A binder for this site on a bacterial carboxymuconolactone decarboxylase-like domain-containing protein faced a mixed surface. Aromatic and aliphatic side chains, many on loops, lay among histidines and charges of both signs, so nonpolar surface had to be covered without stranding polar groups. All structures and outcomes below were computed, and none came from an assay.

Target sequence: MTSYRERQVVAPAIMEDAAPAARAIFDHILTTRKLGFLPNMFAVMGRSPGALEAVAAVGEHARFHSALDEDLREMVICEVSAILGNKYEWRHHIHKVPERLRPIAGSAAIEDEPAPTGPALRFARLLAAGETVPDTLVDSLKEILGDEGLIDLTVMVGYYQLLATFCATIGVEVEETVPEAAMPLKGT

Starting minibinder, 85 residues: REKMTKKEIIEKALELAREKVEEEYPDIDAEEFVDSLENASKNGDPLEYPLENLLEAIDKGDIDLEDVVDAYLKQYAKFHGARKK

Predicted starting complex, target first:
């Protein structure tokens, strides 16, 4: 079990100090995402520019080209983040969850929601917890979401597992621009 | 119940941003910073937290607009390696 490291152990990349190849990667992200600066997770990861480029490419698909509905994507992100203790992504995404669902985000209660939400969030919780997903659940999600949706859901869960590992291990600090938001304690 | 609209909040934020960056950071292009803040407020939800997501906190009185602008400027300056005057 990886607890979230208290102190960030890698300093963020600084645009004007970076080698030209690294700056090109950063500029592409800033331009595509319409940002003035990289969020701290990306700025820290950018100390390895190739890693950032690969990770940001997956994120670009998840945000702009995914077959999943946007509300579903945000709920999946928050569920995976809560299970894995990733306060960084939780604070960045919880305000994007539909207001009526925020009180139960990150908890098993979300599984009671109608399809696709309930089944999709059960799938995400099982995977994030390292549990086997029943064949019947996979078959149901394939029928509800189609092949592309099932693939995108699966990739999204794995992607936010990767980010949870990165953020917790490095101790990625949440930016001052991001409001406080209590995350549910890991379920026992 | 005199609440600022989203548009009024953004316009005030841009005015404050220009004043603060010109006063505090000689190495930052003020127009580029103000444009980046305007883009964050208008063009959706980048990986960081846009101004519109802070409306609830501003409405509650938990945070003021100047503190929001200060936080954005600080992050912008940090990433670009700019130094305060």
């Amino acid at each position: 079990m990886t607890s979230y490291r208290e102190r960030q152990v890698v300093a963020p990349a600084i645009m004007e100090d970076a080698a030209p190849a690294a700056r090109a990667i950063f500029d592409h992200i800033l331009t595509t995402r319409k940002l003035g600066f990289l969020p701290n997770m990306f700025a820290v990861m950018g100390r390895s520019p190739g890693a950032l480029e690969a990770v940001a490419a997956v994120g670009e698909h998840a945000r702009f080209h995914s077959a999943l509905d946007e509300d579903l994507r945000e709920m999946v992100i928050c569920e995976v983040s809560a299970i894995l203790g990733n306060k960084y992504e939780w604070r960045h995404h919880i305000h994007k969850v539909p207001e009526r669902l925020r009180p139960i985000a990150g908890s098993a209660a979300i599984e009671d929601e109608p399809a696709p939400t309930g089944p999709a969030l059960r799938f995400a919780r099982l995977l994030a917890a390292g549990e086997t997903v029943p064949d019947t659940l996979v078959d149901s999600l394939k029928e509800i979401l189609g092949d592309e949706g099932l693939i995108d859901l699966t990739v999204m869960v794995g992607y936010y597992q990767l980010l949870a590992t990165f953020c917790a291990t490095i101790g990625v600090e949440v930016e001052e621009t991001v409001p406080e938001a209590a995350m549910p304690l890991k379920g026992t | 119940r005199e609440k600022m609209t989203k548009k009024e909040i953004i316009e005030k934020a841009l005015e404050l941003a220009r004043e603060k960056v010109e006063e505090e950071y000689p190495d930052i292009d003020a127009e580029e910073f103000v444009d980046s803040l305007e883009n964050a407020s208008k063009n959706g939800d980048p990986l960081e937290y846009p101004l519109e997501n802070l409306l609830e906190a501003i409405d509650k009185g938990d945070i003021d607009l100047e503190d929001v602008v200060d936080a954005y400027l600080k992050q912008y300056a940090k990433f670009h390696g700019a130094r305060k005057k």

Residues belong to the binder unless identified as the target's.

## Design 1

With valine in place of Ala71 and tyrosine in place of Lys78, both on helix 4, the design ranked far worse than the start. Ala71 had rested against target Glu176 and Thr177, while Lys78 only grazed the target. No reliable complex emerged, so crowding by the branched valine remained one possibility, inseparable from any effect of the tyrosine.

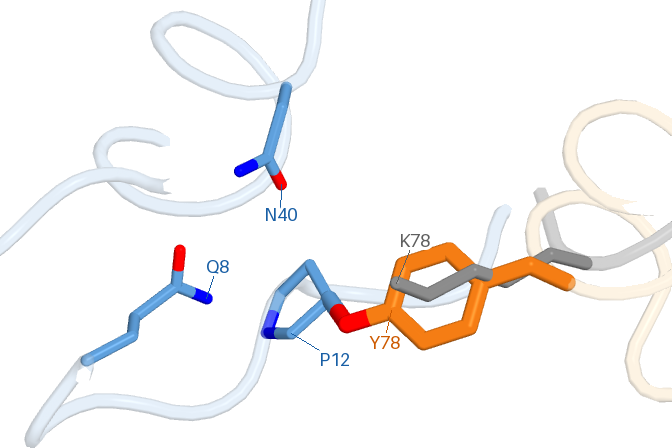
Tyrosine (new, orange) in place of Lys78 (old, gray), with target Gln8, Pro12 and Asn40 (blue). Here and below, any dashes link polar atoms that lie close in one sampled model; a bond that most other predictions lack is treated as absent in the text.

## Design 2

Asparagine in place of Gln75 and phenylalanine in place of His80 lowered computed binding. On helix 4, the shorter amide kept target Phe37 but no longer reached target Glu175. Phe80 met target Met15 but could not reproduce histidine's hydrogen bond to the target's Gly36 backbone. Either loss may have mattered.

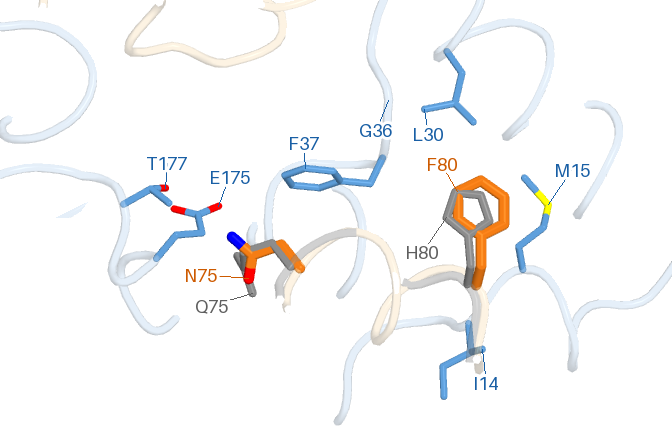
Asparagine in place of Gln75 and phenylalanine in place of His80, with target Met15, Gly36, Phe37 and Glu175.

## Design 3

Aspartate in place of Glu48 was predicted to be neutral and was not kept. Both acids lay against target Leu35, suggesting that this loop contact did not need the extra methylene.

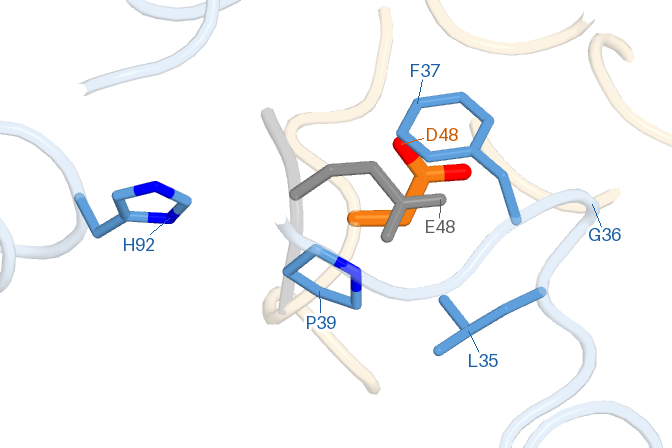
Aspartate in place of Glu48, with target Leu35, Pro39 and His92.

## Design 4

Proline in place of Tyr72, with valine in place of Gln75, was predicted to be strongly deleterious. Both original residues had leaned on target Phe37, and the variant could not be placed with confidence. Proline lacks a backbone NH and valine favors helices poorly, so helix 4 may have suffered along with its packing.

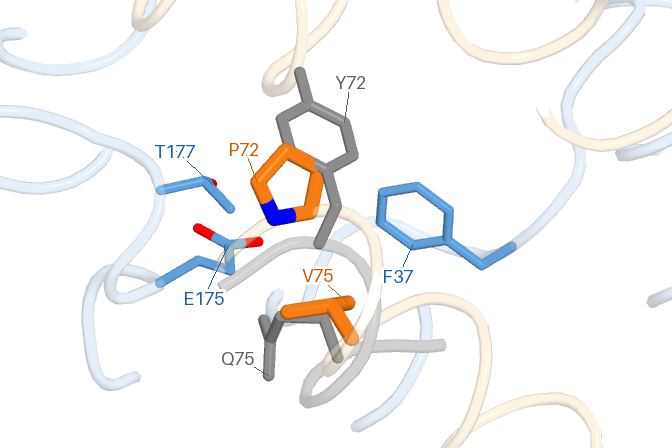
Proline in place of Tyr72 and valine in place of Gln75, with target Phe37, Glu175 and Thr177.

## Design 5

Lysine in place of Gln75 and leucine in place of Phe79 sent computed binding sharply down. Phe79, on helix 4, had nestled among target Met15, Phe37 and Leu38 and shared a backbone hydrogen bond with that methionine. Leucine may have underfilled this nonpolar patch, but no dependable structure resulted, and the lysine could equally have contributed.

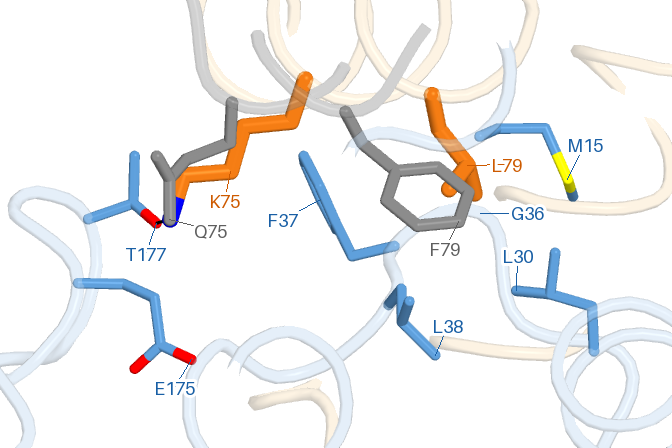
Lysine in place of Gln75 and leucine in place of Phe79, with target Met15, Phe37, Leu38 and Glu175.

## Design 6

Phenylalanine in place of Leu47 and leucine in place of Tyr49 left the ranking about level, and neither loop edit was retained. Phe47 added target Leu35 to the existing contacts with target Pro39 and Phe42. Position 49 exchanged target His95 and Pro179 for target Thr177. Gains and losses may have balanced.

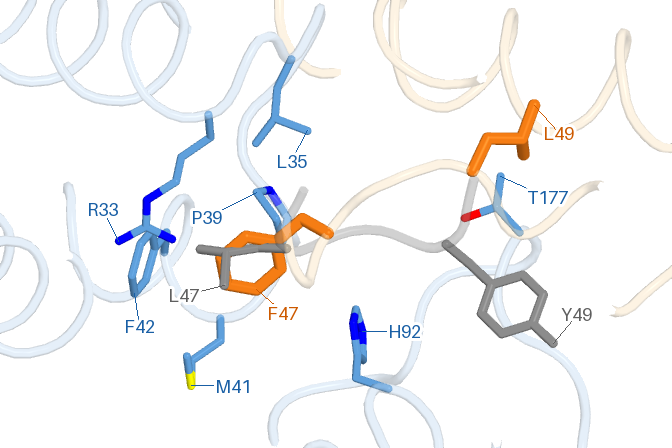
Phenylalanine in place of Leu47 and leucine in place of Tyr49, with target Leu35, Pro39, Phe42 and Thr177.

## Design 7

Phenylalanine in place of Leu47, now with valine in place of Phe79, was far inferior by the score. The binding geometry was uncertain. Since Phe47 had been tolerated in design 6, suspicion fell on valine, probably too small for the patch around target Met15 and Leu38.

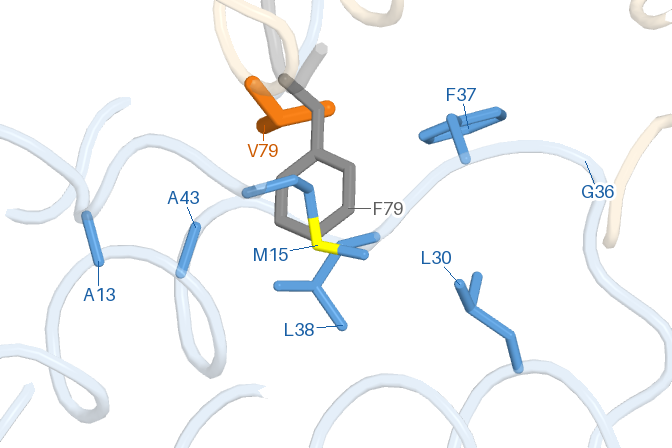
Valine in place of Phe79, with target Met15, Leu30, Phe37 and Leu38.

## Design 8

Arginine in place of Gln75 and tryptophan in place of Phe79 ranked worse. Both preserved the old contacts; Arg75 added a salt bridge to target Glu176, and Trp79 spread onto target Ala13, Ile14, Phe26 and Leu30. These richer contacts did not explain the decline.

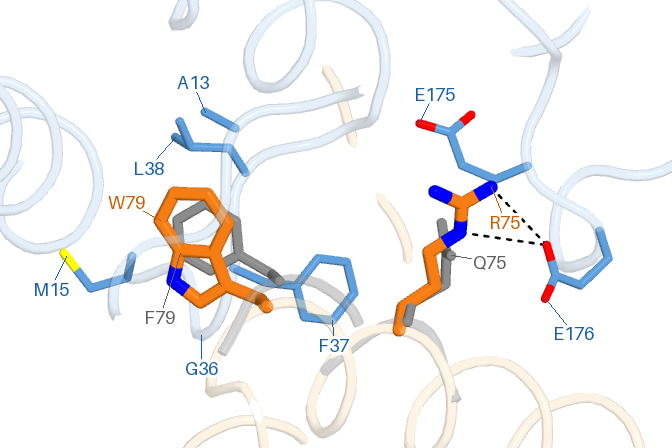
Arginine in place of Gln75 and tryptophan in place of Phe79, with target Ala13, Met15, Phe37 and Glu176.

## Design 9

Aspartate in place of Pro46 and methionine in place of Leu47 made little difference to computed binding, leaving the start as the running best. Asp46 settled against target Arg33, whereas Met47 gave up leucine's packing with target Pro39 and Phe42. That nonpolar loop contact thus appeared replaceable.

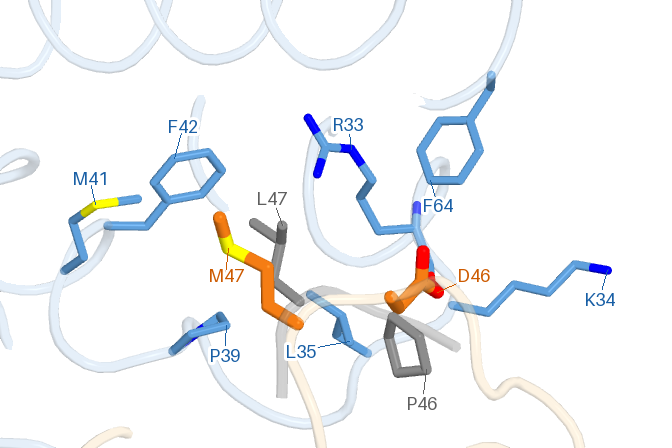
Aspartate in place of Pro46 and methionine in place of Leu47, with target Arg33, Pro39 and Phe42.

## Design 10

With serine in place of Leu47 and glutamate in place of Asp67, the design ranked better and became the running best. Position 47 left target Pro39 and Phe42 to hydrogen-bond with target Arg63 and touch target Lys96, while Glu48 gained a salt bridge to the same arginine. On helix 4, neither acid at 67 held a lasting contact. A small hydroxyl side chain plausibly suited this basic patch, although the edits were not tested apart.

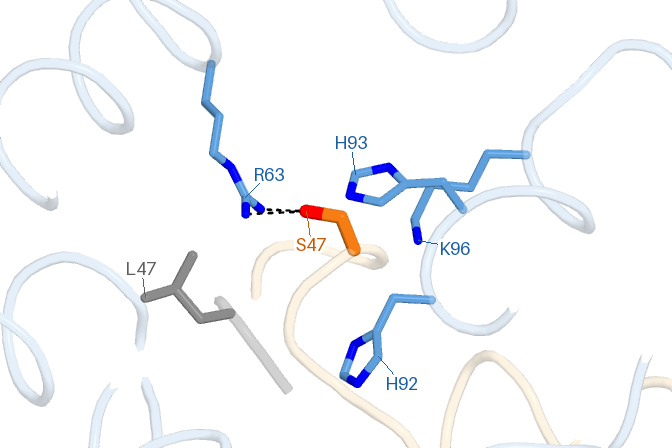
Serine in place of Leu47, the old binder overlaid on the new pose, with target Arg63, His92, His93 and Lys96.

## Design 11

Methionine in place of Leu54 and leucine in place of Lys78 were predicted to be neutral and were dropped. Position 54, on helix 3, shifted from target Pro179 to target Thr177, apparently an even exchange. Position 78 stayed at the fringe of the interface.

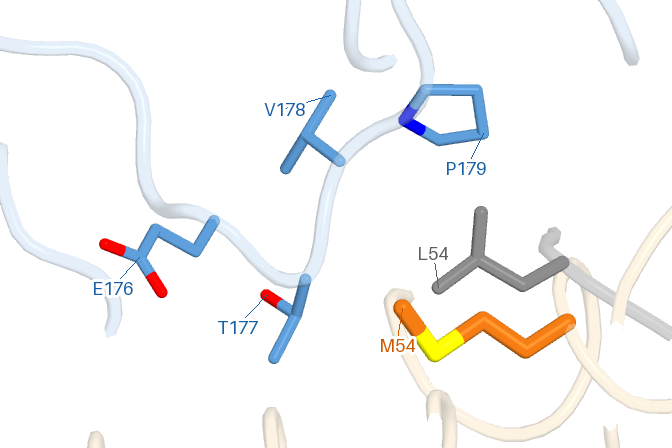
Methionine in place of Leu54, with target Thr177, Val178 and Pro179.

## Design 12

Glutamate in place of Ser47 and serine in place of His80 were expected to hurt severely. Glu47 lay against target Pro39, and target Arg63 lost both its hydrogen bond to position 47 and its salt bridge to Glu48. His80 had touched target Met15 and hydrogen-bonded to target Glu16 and Gly36, whereas the short serine only skimmed the surface. Either region could account for the fall.

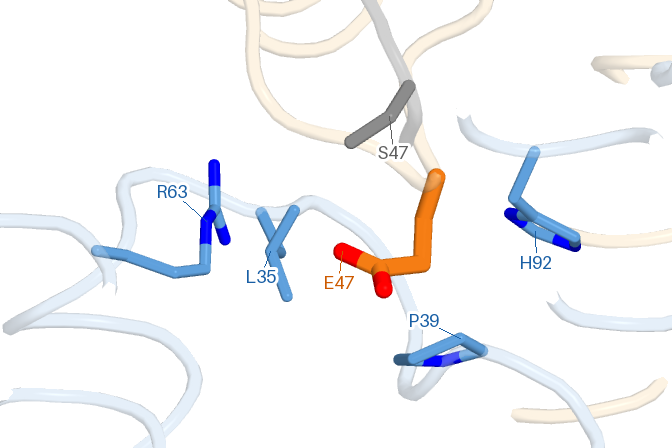
Glutamate in place of Ser47, the old binder overlaid on the new pose, with target Leu35, Pro39, Arg63 and His92.

## Design 13

Phenylalanine in place of Asn53 raised computed binding and was carried forward. The ring, on helix 3, kept asparagine's contact with target Pro179 and also reached target His95, probably because a broad aromatic face fits well against proline and imidazole rings. Nearby, Glu48 gained a hydrogen bond to target His92, and Pro50 met target Pro179.

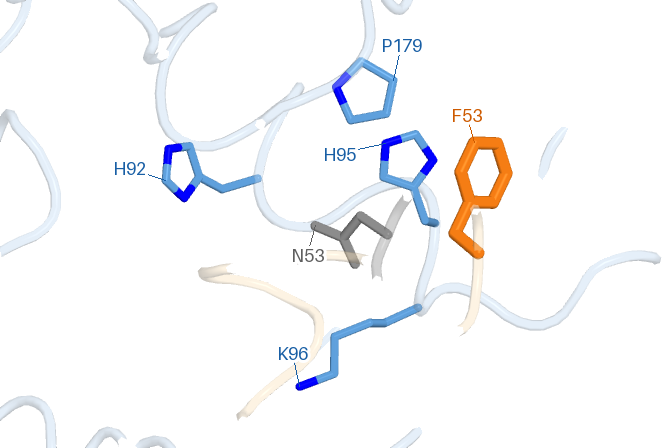
Phenylalanine in place of Asn53, with target His92, His95, Lys96 and Pro179.

## Design 14

Asparagine in place of Gln75, this time alone, ranked far worse than the running best. No trustworthy arrangement of the complex was found. Because the edit kept the amide and removed only a methylene, glutamine's reach to target Phe37 and Glu175, or its greater helix propensity, seemed important.

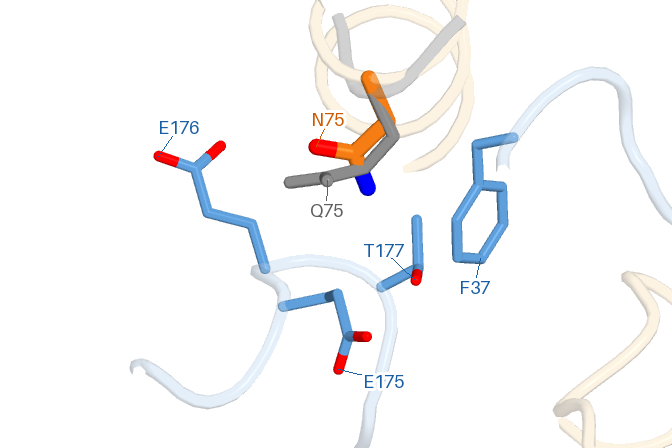
Asparagine in place of Gln75, with target Phe37, Glu175, Glu176 and Thr177.

## Design 15

Asparagine in place of Gln75 and phenylalanine in place of His80, the pair from design 2, were predicted to be strongly deleterious here. The new contacts could not be modelled reliably. Phenylalanine lacks histidine's hydrogen-bonding nitrogens, but Asn75 alone had already caused a large drop, so Phe80's share was unknown.

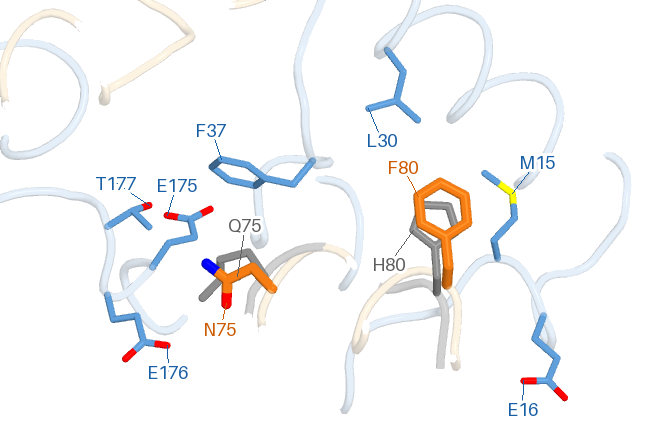
Asparagine in place of Gln75 and phenylalanine in place of His80, with target Met15, Glu16, Phe37 and Glu175.

## Design 16

Glycine in place of Asp27, in a loop, and glutamate in place of Asp35, on helix 2, were together superior by the score, and both were kept. Neither position steadily touched the target before or after, so direct contacts offered no explanation. Ser36 gained a hydrogen bond to the target's Gly36 backbone, but that bond had also appeared in designs ranking level or worse. An easier turn or a steadier helix was conceivable.

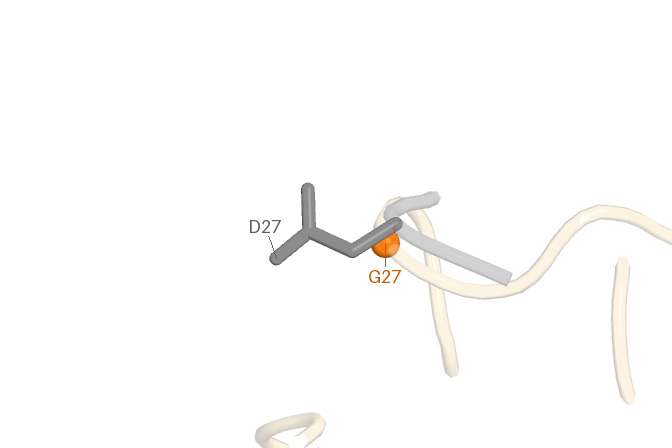
Glycine in place of Asp27, with no target residue near enough to draw.

## Design 17

With phenylalanine in place of His80 and serine in place of Gly81, computed binding fell steeply. Phe80 still touched target Met15 but forfeited the hydrogen bonds to target Glu16 and Gly36. Ser81, just beyond helix 4, bonded to that glutamate, evidently without compensating. Ser47 and Glu48 also lost hydrogen bonds to target His92, suggesting a wider disturbance.

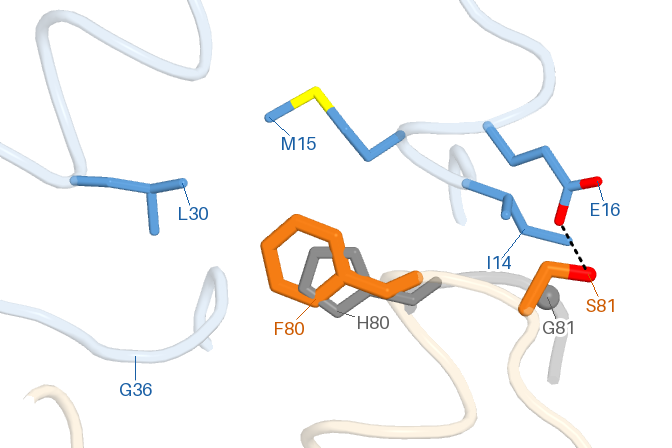
Phenylalanine in place of His80 and serine in place of Gly81, with target Met15, Glu16 and Gly36.

## The resulting interface

Design 16 was the overall best and ranked far better than the start, with a confidently predicted interface. It carried Gly27, Glu35, Ser47, Phe53 and Glu67.

Final sequence: REKMTKKEIIEKALELAREKVEEEYPGIDAEEFVESLENASKNGDPSEYPLEFLLEAIDKGDIDLEEVVDAYLKQYAKFHGARKK

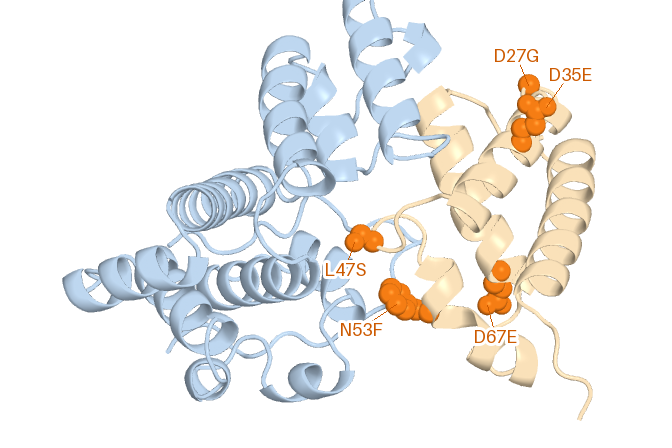
The whole final complex, with the target pale blue, the binder pale orange and side chains that differ from the start as orange spheres.

The predictions favored an intact helix 4 laid across target Phe37. This meant Tyr72 and the long, neutral Gln75 against that ring, Phe79 among target Met15, Phe26, Leu30 and Leu38, and His80 hydrogen-bonding to target Glu16 and the target's Gly36 backbone. Beside the basic patch they favored a polar loop: in the final model, Asp45 paired with target Arg63 and Lys96, the small Ser47 bonded to target His92 and Lys96, and Glu48 paired with target Arg33. An aromatic ring was preferred at 53, where it finally lay against target His95 and Lys96.

The predictions argued most directly against shortening Gln75. Every design replacing Ala71, Tyr72, Phe79 or His80 also ranked worse, though always with a second edit. Added bulk and additional contacts were no assurance of better computed binding.